# Antibody mutations at the surface of the HigB-1 toxin

The target is HigB-1, the toxin of a bacterial toxin-antitoxin pair. The site combines the first few residues of the chain, a nearby helix with the loop that follows it, and a helical stretch further along. The binder is an antibody Fv, made of a heavy-chain variable domain (VH) and a light-chain one (VL).

Target sequence, which may be one domain of the protein: MIHSFKDARLENLFRQGKHQAGLPTEITESIISRLAVIHSATTVKDLTSNSLRYEKLPMTRNKYSSVRVNSKYRLFFTWNDGAHDVHLSAHNYKSLLN

Starting design: VH: EVQLVESGGGLVQPGRSLRLSCAASGFFFKYFDMNWVRQAPGKGLEWVSGINEDGSSTSYADSVQGRFTISRDNGKNSLYLQMNSLRAEDTALYFCAKGHMEPYNGQGIDVWGQGTMVTVSS VL: QSELTQPRSVSGSPGQSVTISCTGSSSDIGGGNAVHWYQQHPGKAPKLLISGDKRYDSGVPDRFSGSKSGNTASLTISGLQAEDEADYYCQSSDSSLGILVFGTGTDVTVL

The two are predicted to dock like this:
Amino acid sequence: MIHSFKDARLENLFRQGKHQAGLPTEITESIISRLAVIHSATTVKDLTSNSLRYEKLPMTRNKYSSVRVNSKYRLFFTWNDGAHDVHLSAHNYKSLLN
Amino acid sequence: EVQLVESGGGLVQPGRSLRLSCAASGFFFKYFDMNWVRQAPGKGLEWVSGINEDGSSTSYADSVQGRFTISRDNGKNSLYLQMNSLRAEDTALYFCAKGHMEPYNGQGIDVWGQGTMVTVSS
Amino acid sequence: QSELTQPRSVSGSPGQSVTISCTGSSSDIGGGNAVHWYQQHPGKAPKLLISGDKRYDSGVPDRFSGSKSGNTASLTISGLQAEDEADYYCQSSDSSLGILVFGTGTDVTVL
């Protein structure tokens, strides 16, 4: 279950299903598809499919996890009985080290 | 913009059938639950039926169970209600209703159509 | 079929607060299910105001607020205005049955 978003565009896309200004148009449906899978998950094991390319990020002391949207973008979140602080990034986790 | 456009209402005699349609646009239809809600003239809102995103789960109000069938075609962005064995008490304005995702629990309805009128009268 | 109980009508003068109750059971509101509130003007489709005890979006005036405790939810309109004259419905779910449950509706009159 998704409990919170760090990115209001993702929250609005998830809640309403409409295109959001500033999100890459070509991947918007892939984003909502991944959000649906994250939302239906009850444990992180539900996210370990090879197609999702789930990663727990050791450089964040396993605070952050990610799933793949495409070759350029990933969804990042923390996991505590569901996903928190969900946001999109271009496969750049260095901002999460703070 | 998100739009829901209902059609298929009309005047019918008791015991006959109607099929309602709803054309959806402006959102990713296949990821959202859809509902039919009706309102008899001068009365309140009554939920009629719901269907999940892939059509694998359907539910019905007791008053229509066994007579009405909800379905969807995600390839056509369309929602349907097959109404059989119609009764006078089924007379109402029928709204197509889009579910939204609530992060915690419980479904709300964030977009409504204008409705299609069904009148069941001898 | 279950439904949520609302008062038939409430009224207030401009600038006053009114509160609409919505009472259910342990299988819906009391089971922890979210409560949603709709405004319906005559001849119009309903409009979502409150979702999960919060305004649905920034287009909903901040004078509308929702709360929930036990089997009862409340909609409060602070600083009542003429355009708030409408019918109001609460809605919850019964997740054990997979159904939505509407309230009986409340007619709000601005005096």
């Amino acid at each position: 279950m998704i409990h919170s978003f760090k990115d209001a565009r993702l929250e609005n896309l998830f809640r309403q299903g409409k295109h959001q200004a500033g999100l890459p148009t070509e991947i918007t449906e892939s984003i909502i598809s991944r959000l649906a899978v994250i939302h239906s998950a009850t444990t992180v094991k539900d996210l370990t499919s090879n197609s999702l390319r789930y990663e727990k990020l050791p450089m964040t002391r396993n605070k952050y996890s990610s799933v793949r949207v495409n070759s350029k973008y990933r969804l990042f979140f923390t996991w505590n009985d569901g996903a928190h602080d969900v946001h999109l990034s271009a496969h750049n986790y260095k901002s999460l080290l703070n | 913009e998100v739009q829901l456009v209902e059609s298929g209402g009309g005047l019918v005699q008791p015991g006959r059938s109607l099929r309602l349609s709803c054309a959806a646009s402006g959102f990713f239809f296949k990821y959202f639950d859809m509902n039919w809600v009706r309102q008899a003239p001068g009365k309140g809102l009554e939920w009629v039926s719901g269907i999940n995103e892939d059509g694998s789960s359907t539910s019905y109000a007791d008053s229509v169970q066994g007579r009405f069938t909800i379905s969807r075609d995600n390839g056509k962005n369309s929602l349907y209600l097959q109404m059989n064995s119609l009764r006078a008490e089924d007379t109402a304005l029928y709204f197509c209703a889009k579910g939204h995702m609530e992060p915690y629990n419980g479904q709300g309805i964030d977009v409504w159509g204008q409705g299609t009128m069904v009148t069941v009268s001898s | 079929q279950s439904e949520l109980t609302q008062p038939r009508s409430v009224s207030g003068s401009p600038g006053q607060s009114v509160t609409i109750s919505c009472t259910g059971s342990s299988s819906d509101i009391g089971g922890g299910n979210a409560v949603h509130w709709y405004q319906q003007h005559p001849g119009k489709a309903p409009k979502l105001l409150i979702s999960g005890d919060k305004r649905y979006d920034s287009g909903v005036p901040d004078r509308f607020s929702g709360s929930k405790s036990g089997n009862t939810a409340s909609l409060t309109i602070s600083g009542l205005q003429a355009e708030d004259e409408a019918d109001y419905y609460c809605q919850s779910s019964d997740s054990s049955l997979g159904i939505l449950v509407f309230g009986t509706g409340t007619d709000v009159t601005v005096l």

Numbering runs sequentially along each chain and follows no antibody scheme. Every structure and every change in binding described here comes from computation, not from experiment.

In the starting model, CDR-H1 lies across the target's Gly17 loop and the helix bearing Glu29 and Ile32. CDR-H3 meets target Phe14, Arg15, Gln16 and His39, while VL reaches Arg15 and Gln16 through its Tyr56. Each design is compared with its parent, the best design up to that point.

## CDR-H3 and CDR-H1 along the target's helices

Is the VH M101R design predicted to be a better binder than the starting one?

Prediction: Yes, it is predicted to be better, and it becomes the parent. VH Met101 rests against target Phe14 and His39, and its backbone hydrogen-bonds to that of Arg15. Arginine keeps the Phe14 contact and the backbone bond but leaves His39. Its long aliphatic stem can cover a ring much as methionine does, though no new contact explains the gain.

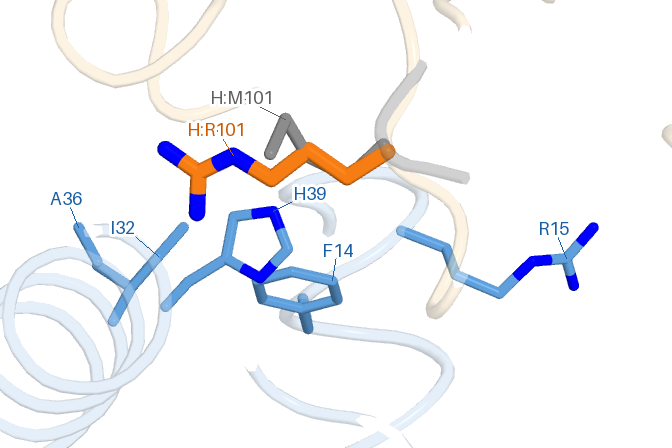
VH M101R is shown with the old side chain in gray, the new one in orange, and target residues including Phe14, Arg15 and His39 in blue. These views use one predicted model apiece and draw its polar contacts as dashes; the text goes by what most predictions agree on, which may be fewer bonds.

Is the antibody a worse binder than its parent after VH F28R/F32M/P103S?

Prediction: Yes, it is expected to bind far worse. In the parent, VH Phe28 lies against target Leu13, Thr28, Glu29 and Ile32, VH Phe32 covers Arg15 through Gly17, and VH Pro103 meets His3. The new residues cannot be placed reliably. Losing two aromatic rings is a plausible cause, but the three mutations cannot be judged separately.

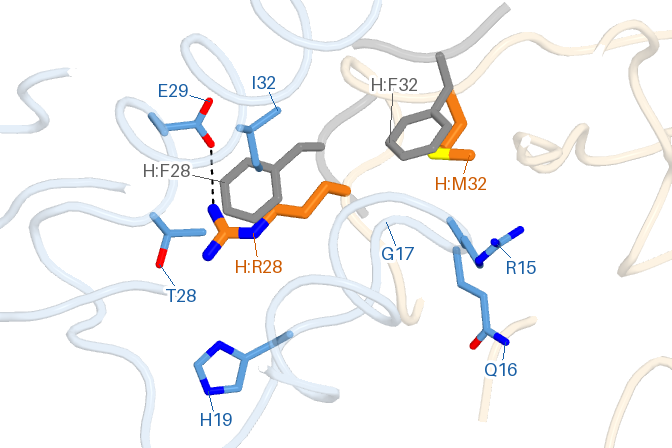
VH F28R/F32M is shown near target Arg15, Gln16, Gly17, Glu29 and Ile32.

Can you say whether the antibody attaches better after VH N105Y?

Prediction: No, it is modelled to attach about as before, and the parent stays. Both asparagine and tyrosine only graze target Met1, so the larger ring apparently finds little surface to cover.

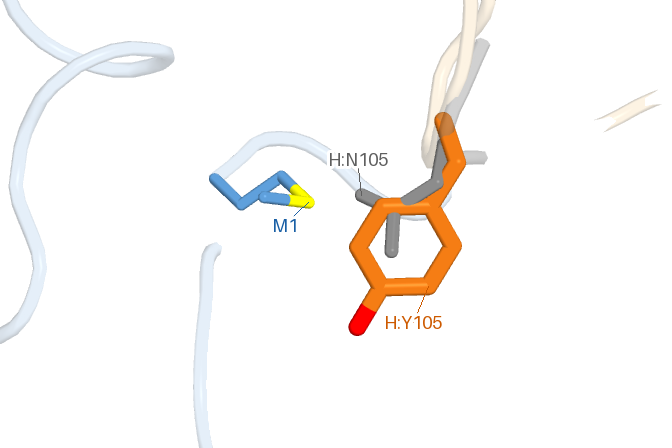
VH N105Y is shown beside target Met1.

Is the VH R101L design predicted to be the better binder here?

Prediction: No, it is predicted to be worse. Leucine still touches target Phe14, but the backbone hydrogen bond to Arg15 disappears. Since that bond involves no side-chain atoms, the shorter, branched residue may seat this version of the loop differently.

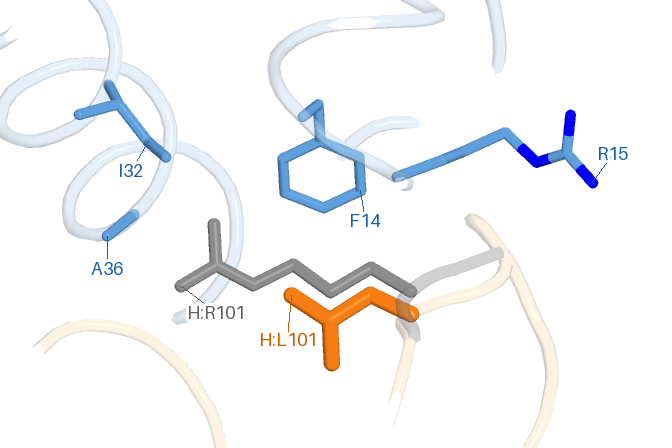
VH R101L is shown with target Phe14, Arg15, Ile32 and Ala36.

Does VH F28H leave the antibody a worse binder than its parent?

Prediction: Yes, its computed binding is worse. Histidine preserves the backbone bond to target Gly17 and the contacts with Thr28 and Ile32, but loses Leu13 and Glu29. Nearby, VH Tyr31 also loses its hydrogen bond to target Glu29. A smaller, more polar ring probably suits this partly hydrophobic patch less well.

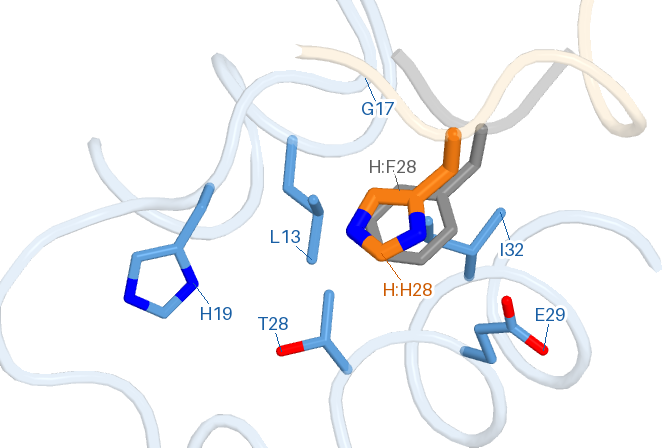
VH F28H is shown among target Leu13, Gly17, Thr28, Glu29 and Ile32.

Would you say the antibody attaches better after VH F28N/F32H/P103T?

Prediction: No, it is expected to attach far less well. The mutations put polar residues where the parent has nonpolar rings against target Leu13 and Ile32, the Arg15 to Gly17 stretch, and His3. Poorer packing is a reasonable inference, but the modelled arrangement is too uncertain to show it, and no single mutation can be blamed.

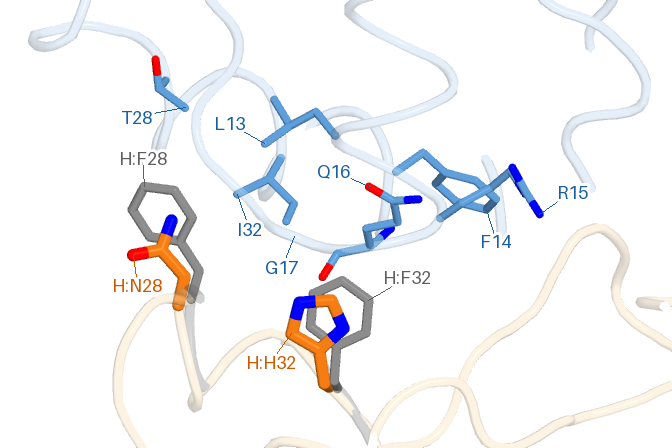
VH F28N/F32H is laid onto the parent's pose beside target Leu13, Arg15, Gln16, Gly17 and Ile32.

Is the VH R101G design predicted to bind better than its parent?

Prediction: No, it is predicted to be far worse. Glycine has no side chain to replace arginine's against target Phe14, and its flexibility may unsettle the backbone that bonds to Arg15. Both ideas are inferences, since the model gives no dependable placement.

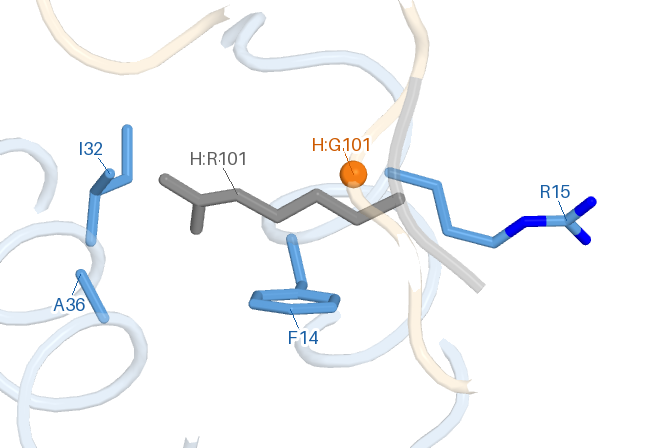
VH R101G is shown facing target Phe14, Arg15, Ile32 and Ala36.

Is the antibody a worse binder than its parent after VH F28L/E102M/P103S?

Prediction: No, its modelled binding is about the same, and the parent is retained. VH Leu28 keeps the backbone bond to target Gly17, but its packing shrinks to Ile32. VH Met102 gives up glutamate's salt bridge with target Arg15 and hydrogen-bonds through its backbone to His39. VH Ser103 touches target His3, as proline does. Leucine may preserve enough hydrophobic character, or gains and losses may cancel.

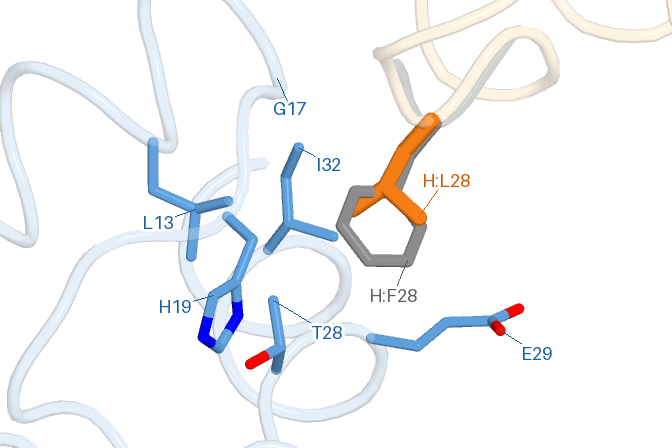
VH F28L is shown with target Leu13, Gly17, Thr28, Glu29 and Ile32.

## CDR-H3 around Phe14, Arg15 and the target's N-terminus

Can you tell whether VH R101W makes the antibody attach better?

Prediction: No, it is computed to attach less well. Like arginine, tryptophan lies against target Phe14 and keeps the backbone bond to Arg15. The contacts do not explain the decline, but a larger hydrophobic side chain evidently brings no automatic benefit.

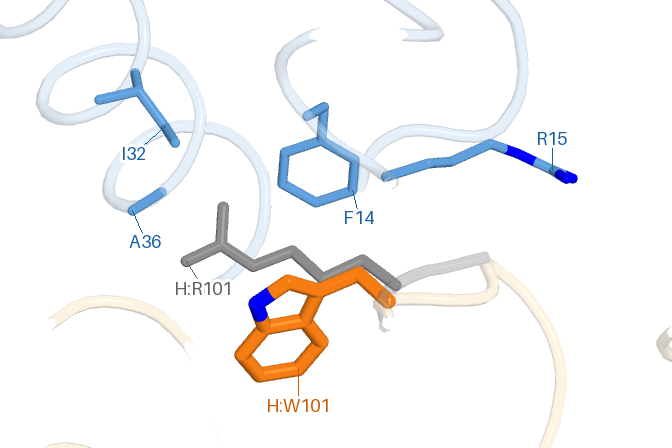
VH R101W is shown next to target Phe14, Arg15, Ile32 and Ala36.

Is the VH E102W design predicted to be the better binder?

Prediction: No, it is predicted to be comparable, so the mutation is not kept. Glutamate's salt bridge with target Arg15 gives way to tryptophan packing against the same residue, and VH Phe28 gains packing against target Gly17. Aromatic rings often sit favorably against arginine, which may offset the lost charge pair.

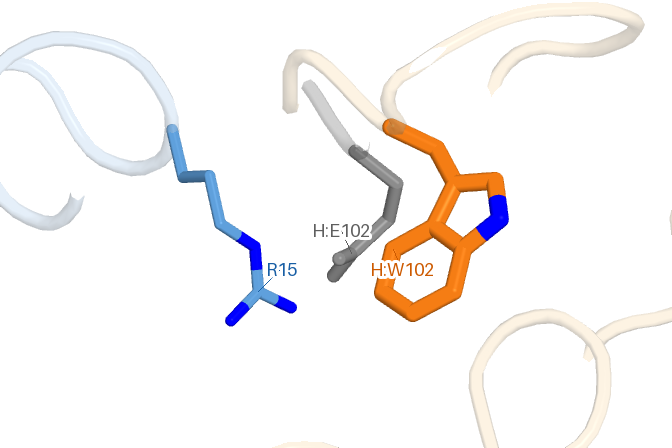
VH E102W is shown beside target Arg15.

Does VH P103L make the antibody a worse binder than its parent?

Prediction: No, it is expected to bind better, and this design becomes the parent. Proline touches target His3, whereas leucine reaches Ile2, Phe5 and Phe14. All three are hydrophobic, so burying nonpolar surface is the likely source of the gain.

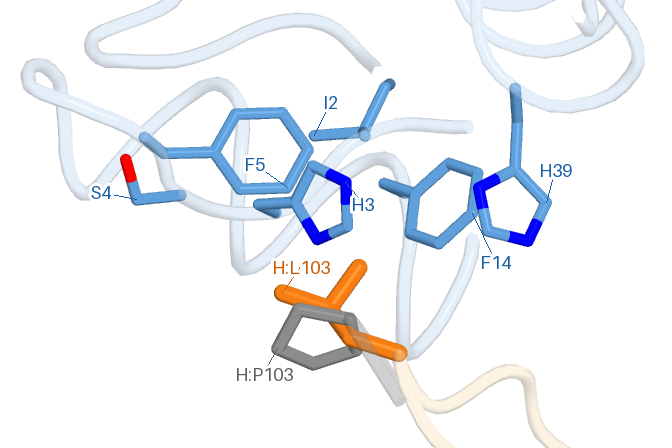
VH P103L is shown among target Ile2, His3, Phe5 and Phe14.

Would you say the antibody attaches better after VH L103P/Y104N/N105G?

Prediction: Yes, it is modelled to attach better, and it takes over as the parent. The restored VH Pro103 contacts target His3, Phe5 and Arg15, giving up leucine's contacts with Ile2 and Phe14. VH Tyr104 has no lasting contact, but Asn104 forms a backbone-to-backbone hydrogen bond with target Ile2 and both touches and hydrogen-bonds to His3. VH Gly105 brushes target Met1 and His39, where this parent's asparagine makes no stable contact. VH Arg101 also gains a hydrogen bond to the backbone of target Phe14.

Smaller residues may let the loop settle against the target's N-terminus. The mutations arrive together, however, so the credit belongs to the set.

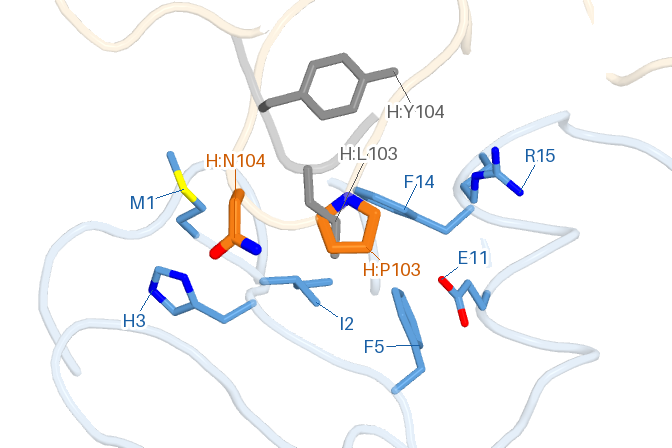
VH L103P/Y104N is shown with target Ile2, His3, Phe5, Phe14 and Arg15.

## The target's Phe14 to His19 segment and its surroundings

Is the VH K98S design predicted to be the better binder here?

Prediction: No, it is predicted to be far worse. VH Lys98, at the base of CDR-H3, donates a hydrogen bond to the backbone of target Gln16. Serine is probably too short to reach, and lysine may also support the loop's shape. No trustworthy bound arrangement emerges to separate these explanations.

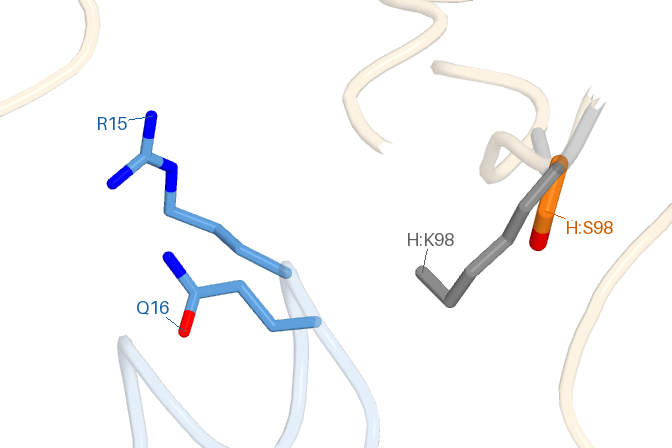
VH K98S is laid onto the parent's pose near target Arg15 and Gln16.

Is the antibody a worse binder than the current parent after VH R101L?

Prediction: No, its computed binding is about the same, and arginine stays. Leucine loses the hydrogen bond to the backbone of target Phe14, but still packs against that residue and keeps the backbone bond to Arg15. In the earlier parent, the same mutation loses the Arg15 bond and fares worse. The altered loop may hold its backbone in place with less help from this side chain.

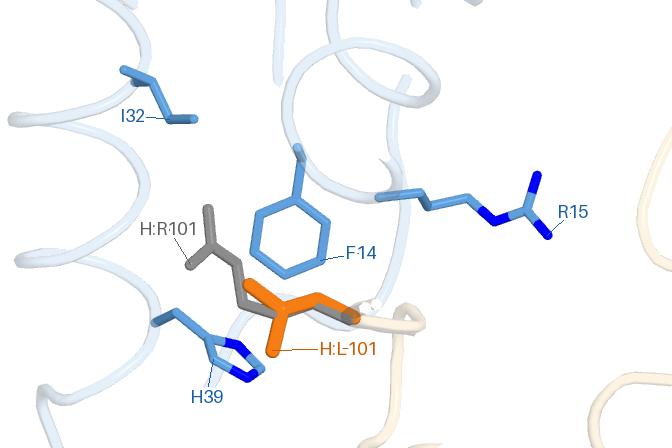
VH R101L is shown with target Phe14, Arg15, Ile32 and His39.

Can you say whether the antibody attaches better after VH F28Y/N104Y together with VL D28N?

Prediction: No, it is expected to attach far less well, and the parent stands. VH Tyr28 keeps phenylalanine's contacts and adds target Leu13, while VL position 28 has no persistent contact before or after. VH Tyr104 loses asparagine's bonds to target Ile2 and His3 and only skims Met1. Packing also disappears between VH Tyr31, Glu102 and Pro103 and target Ser33, Arg15 and Phe5, respectively. The contacts point toward N104Y, although no design tests it alone.

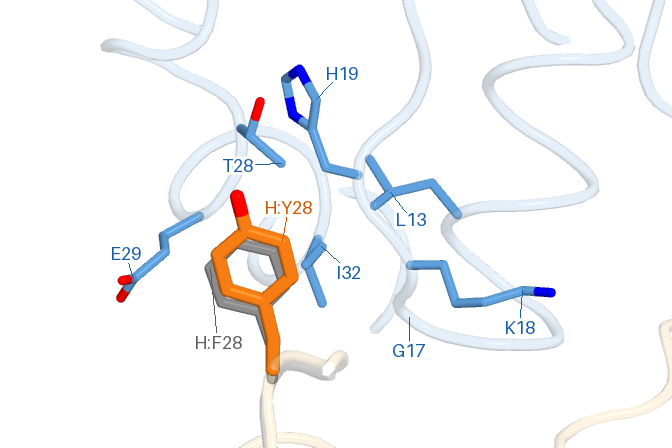
VH F28Y is shown among target Leu13, Gly17, His19, Thr28, Glu29 and Ile32.

## The interface as a whole

The best design overall carries VH M101R/Y104N/N105G, with proline back at VH position 103 and VL unchanged. It is predicted to bind far better than the starting design, and its interface is modelled with confidence.

Final design: VH: EVQLVESGGGLVQPGRSLRLSCAASGFFFKYFDMNWVRQAPGKGLEWVSGINEDGSSTSYADSVQGRFTISRDNGKNSLYLQMNSLRAEDTALYFCAKGHREPNGGQGIDVWGQGTMVTVSS VL: QSELTQPRSVSGSPGQSVTISCTGSSSDIGGGNAVHWYQQHPGKAPKLLISGDKRYDSGVPDRFSGSKSGNTASLTISGLQAEDEADYYCQSSDSSLGILVFGTGTDVTVL

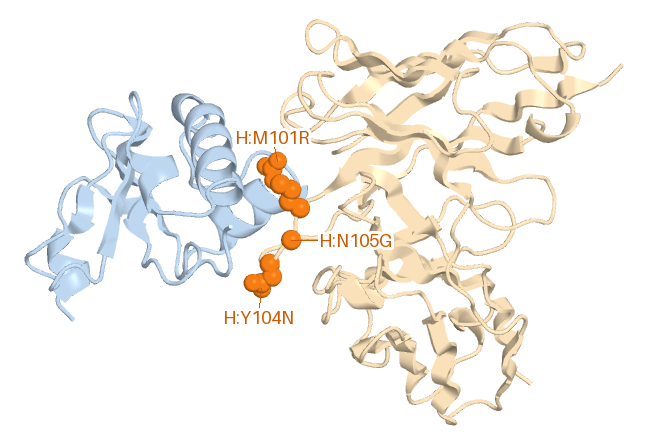
The whole final complex is shown with the target in pale blue, the binder in pale orange, and side chains that differ from the start as orange spheres.

The predictions favor an interface carried mainly by VH. In CDR-H1, they favor a hydrophobic residue at position 28 against target Ile32: phenylalanine does better than histidine, and leucine is tolerated in one combination. VH Lys30 and Tyr31 bond to target Glu29, VH Phe32 covers Arg15 through Gly17, and VL Tyr56 bonds to Arg15 and Gln16, although none of these is tested alone.

In CDR-H3, the predictions favor the long Lys98 reaching the backbone of target Gln16, and Arg101 lying against target Phe14 with its backbone bonded to Arg15. VH position 102 can meet target Arg15 with either an acid or an aromatic ring. Toward the target's N-terminus, hydrophobic VH Leu103 helps in the original loop, while the compact combination of Pro103, Asn104 and Gly105 does better still.

The predictions disfavor serine at VH 98, glycine or tryptophan at VH 101, and the combinations that replace both VH Phe28 and Phe32 or return tyrosine to VH 104. Leucine at VH 101 is tolerated only with the altered loop, so a mutation's predicted effect is best judged together with its neighbors.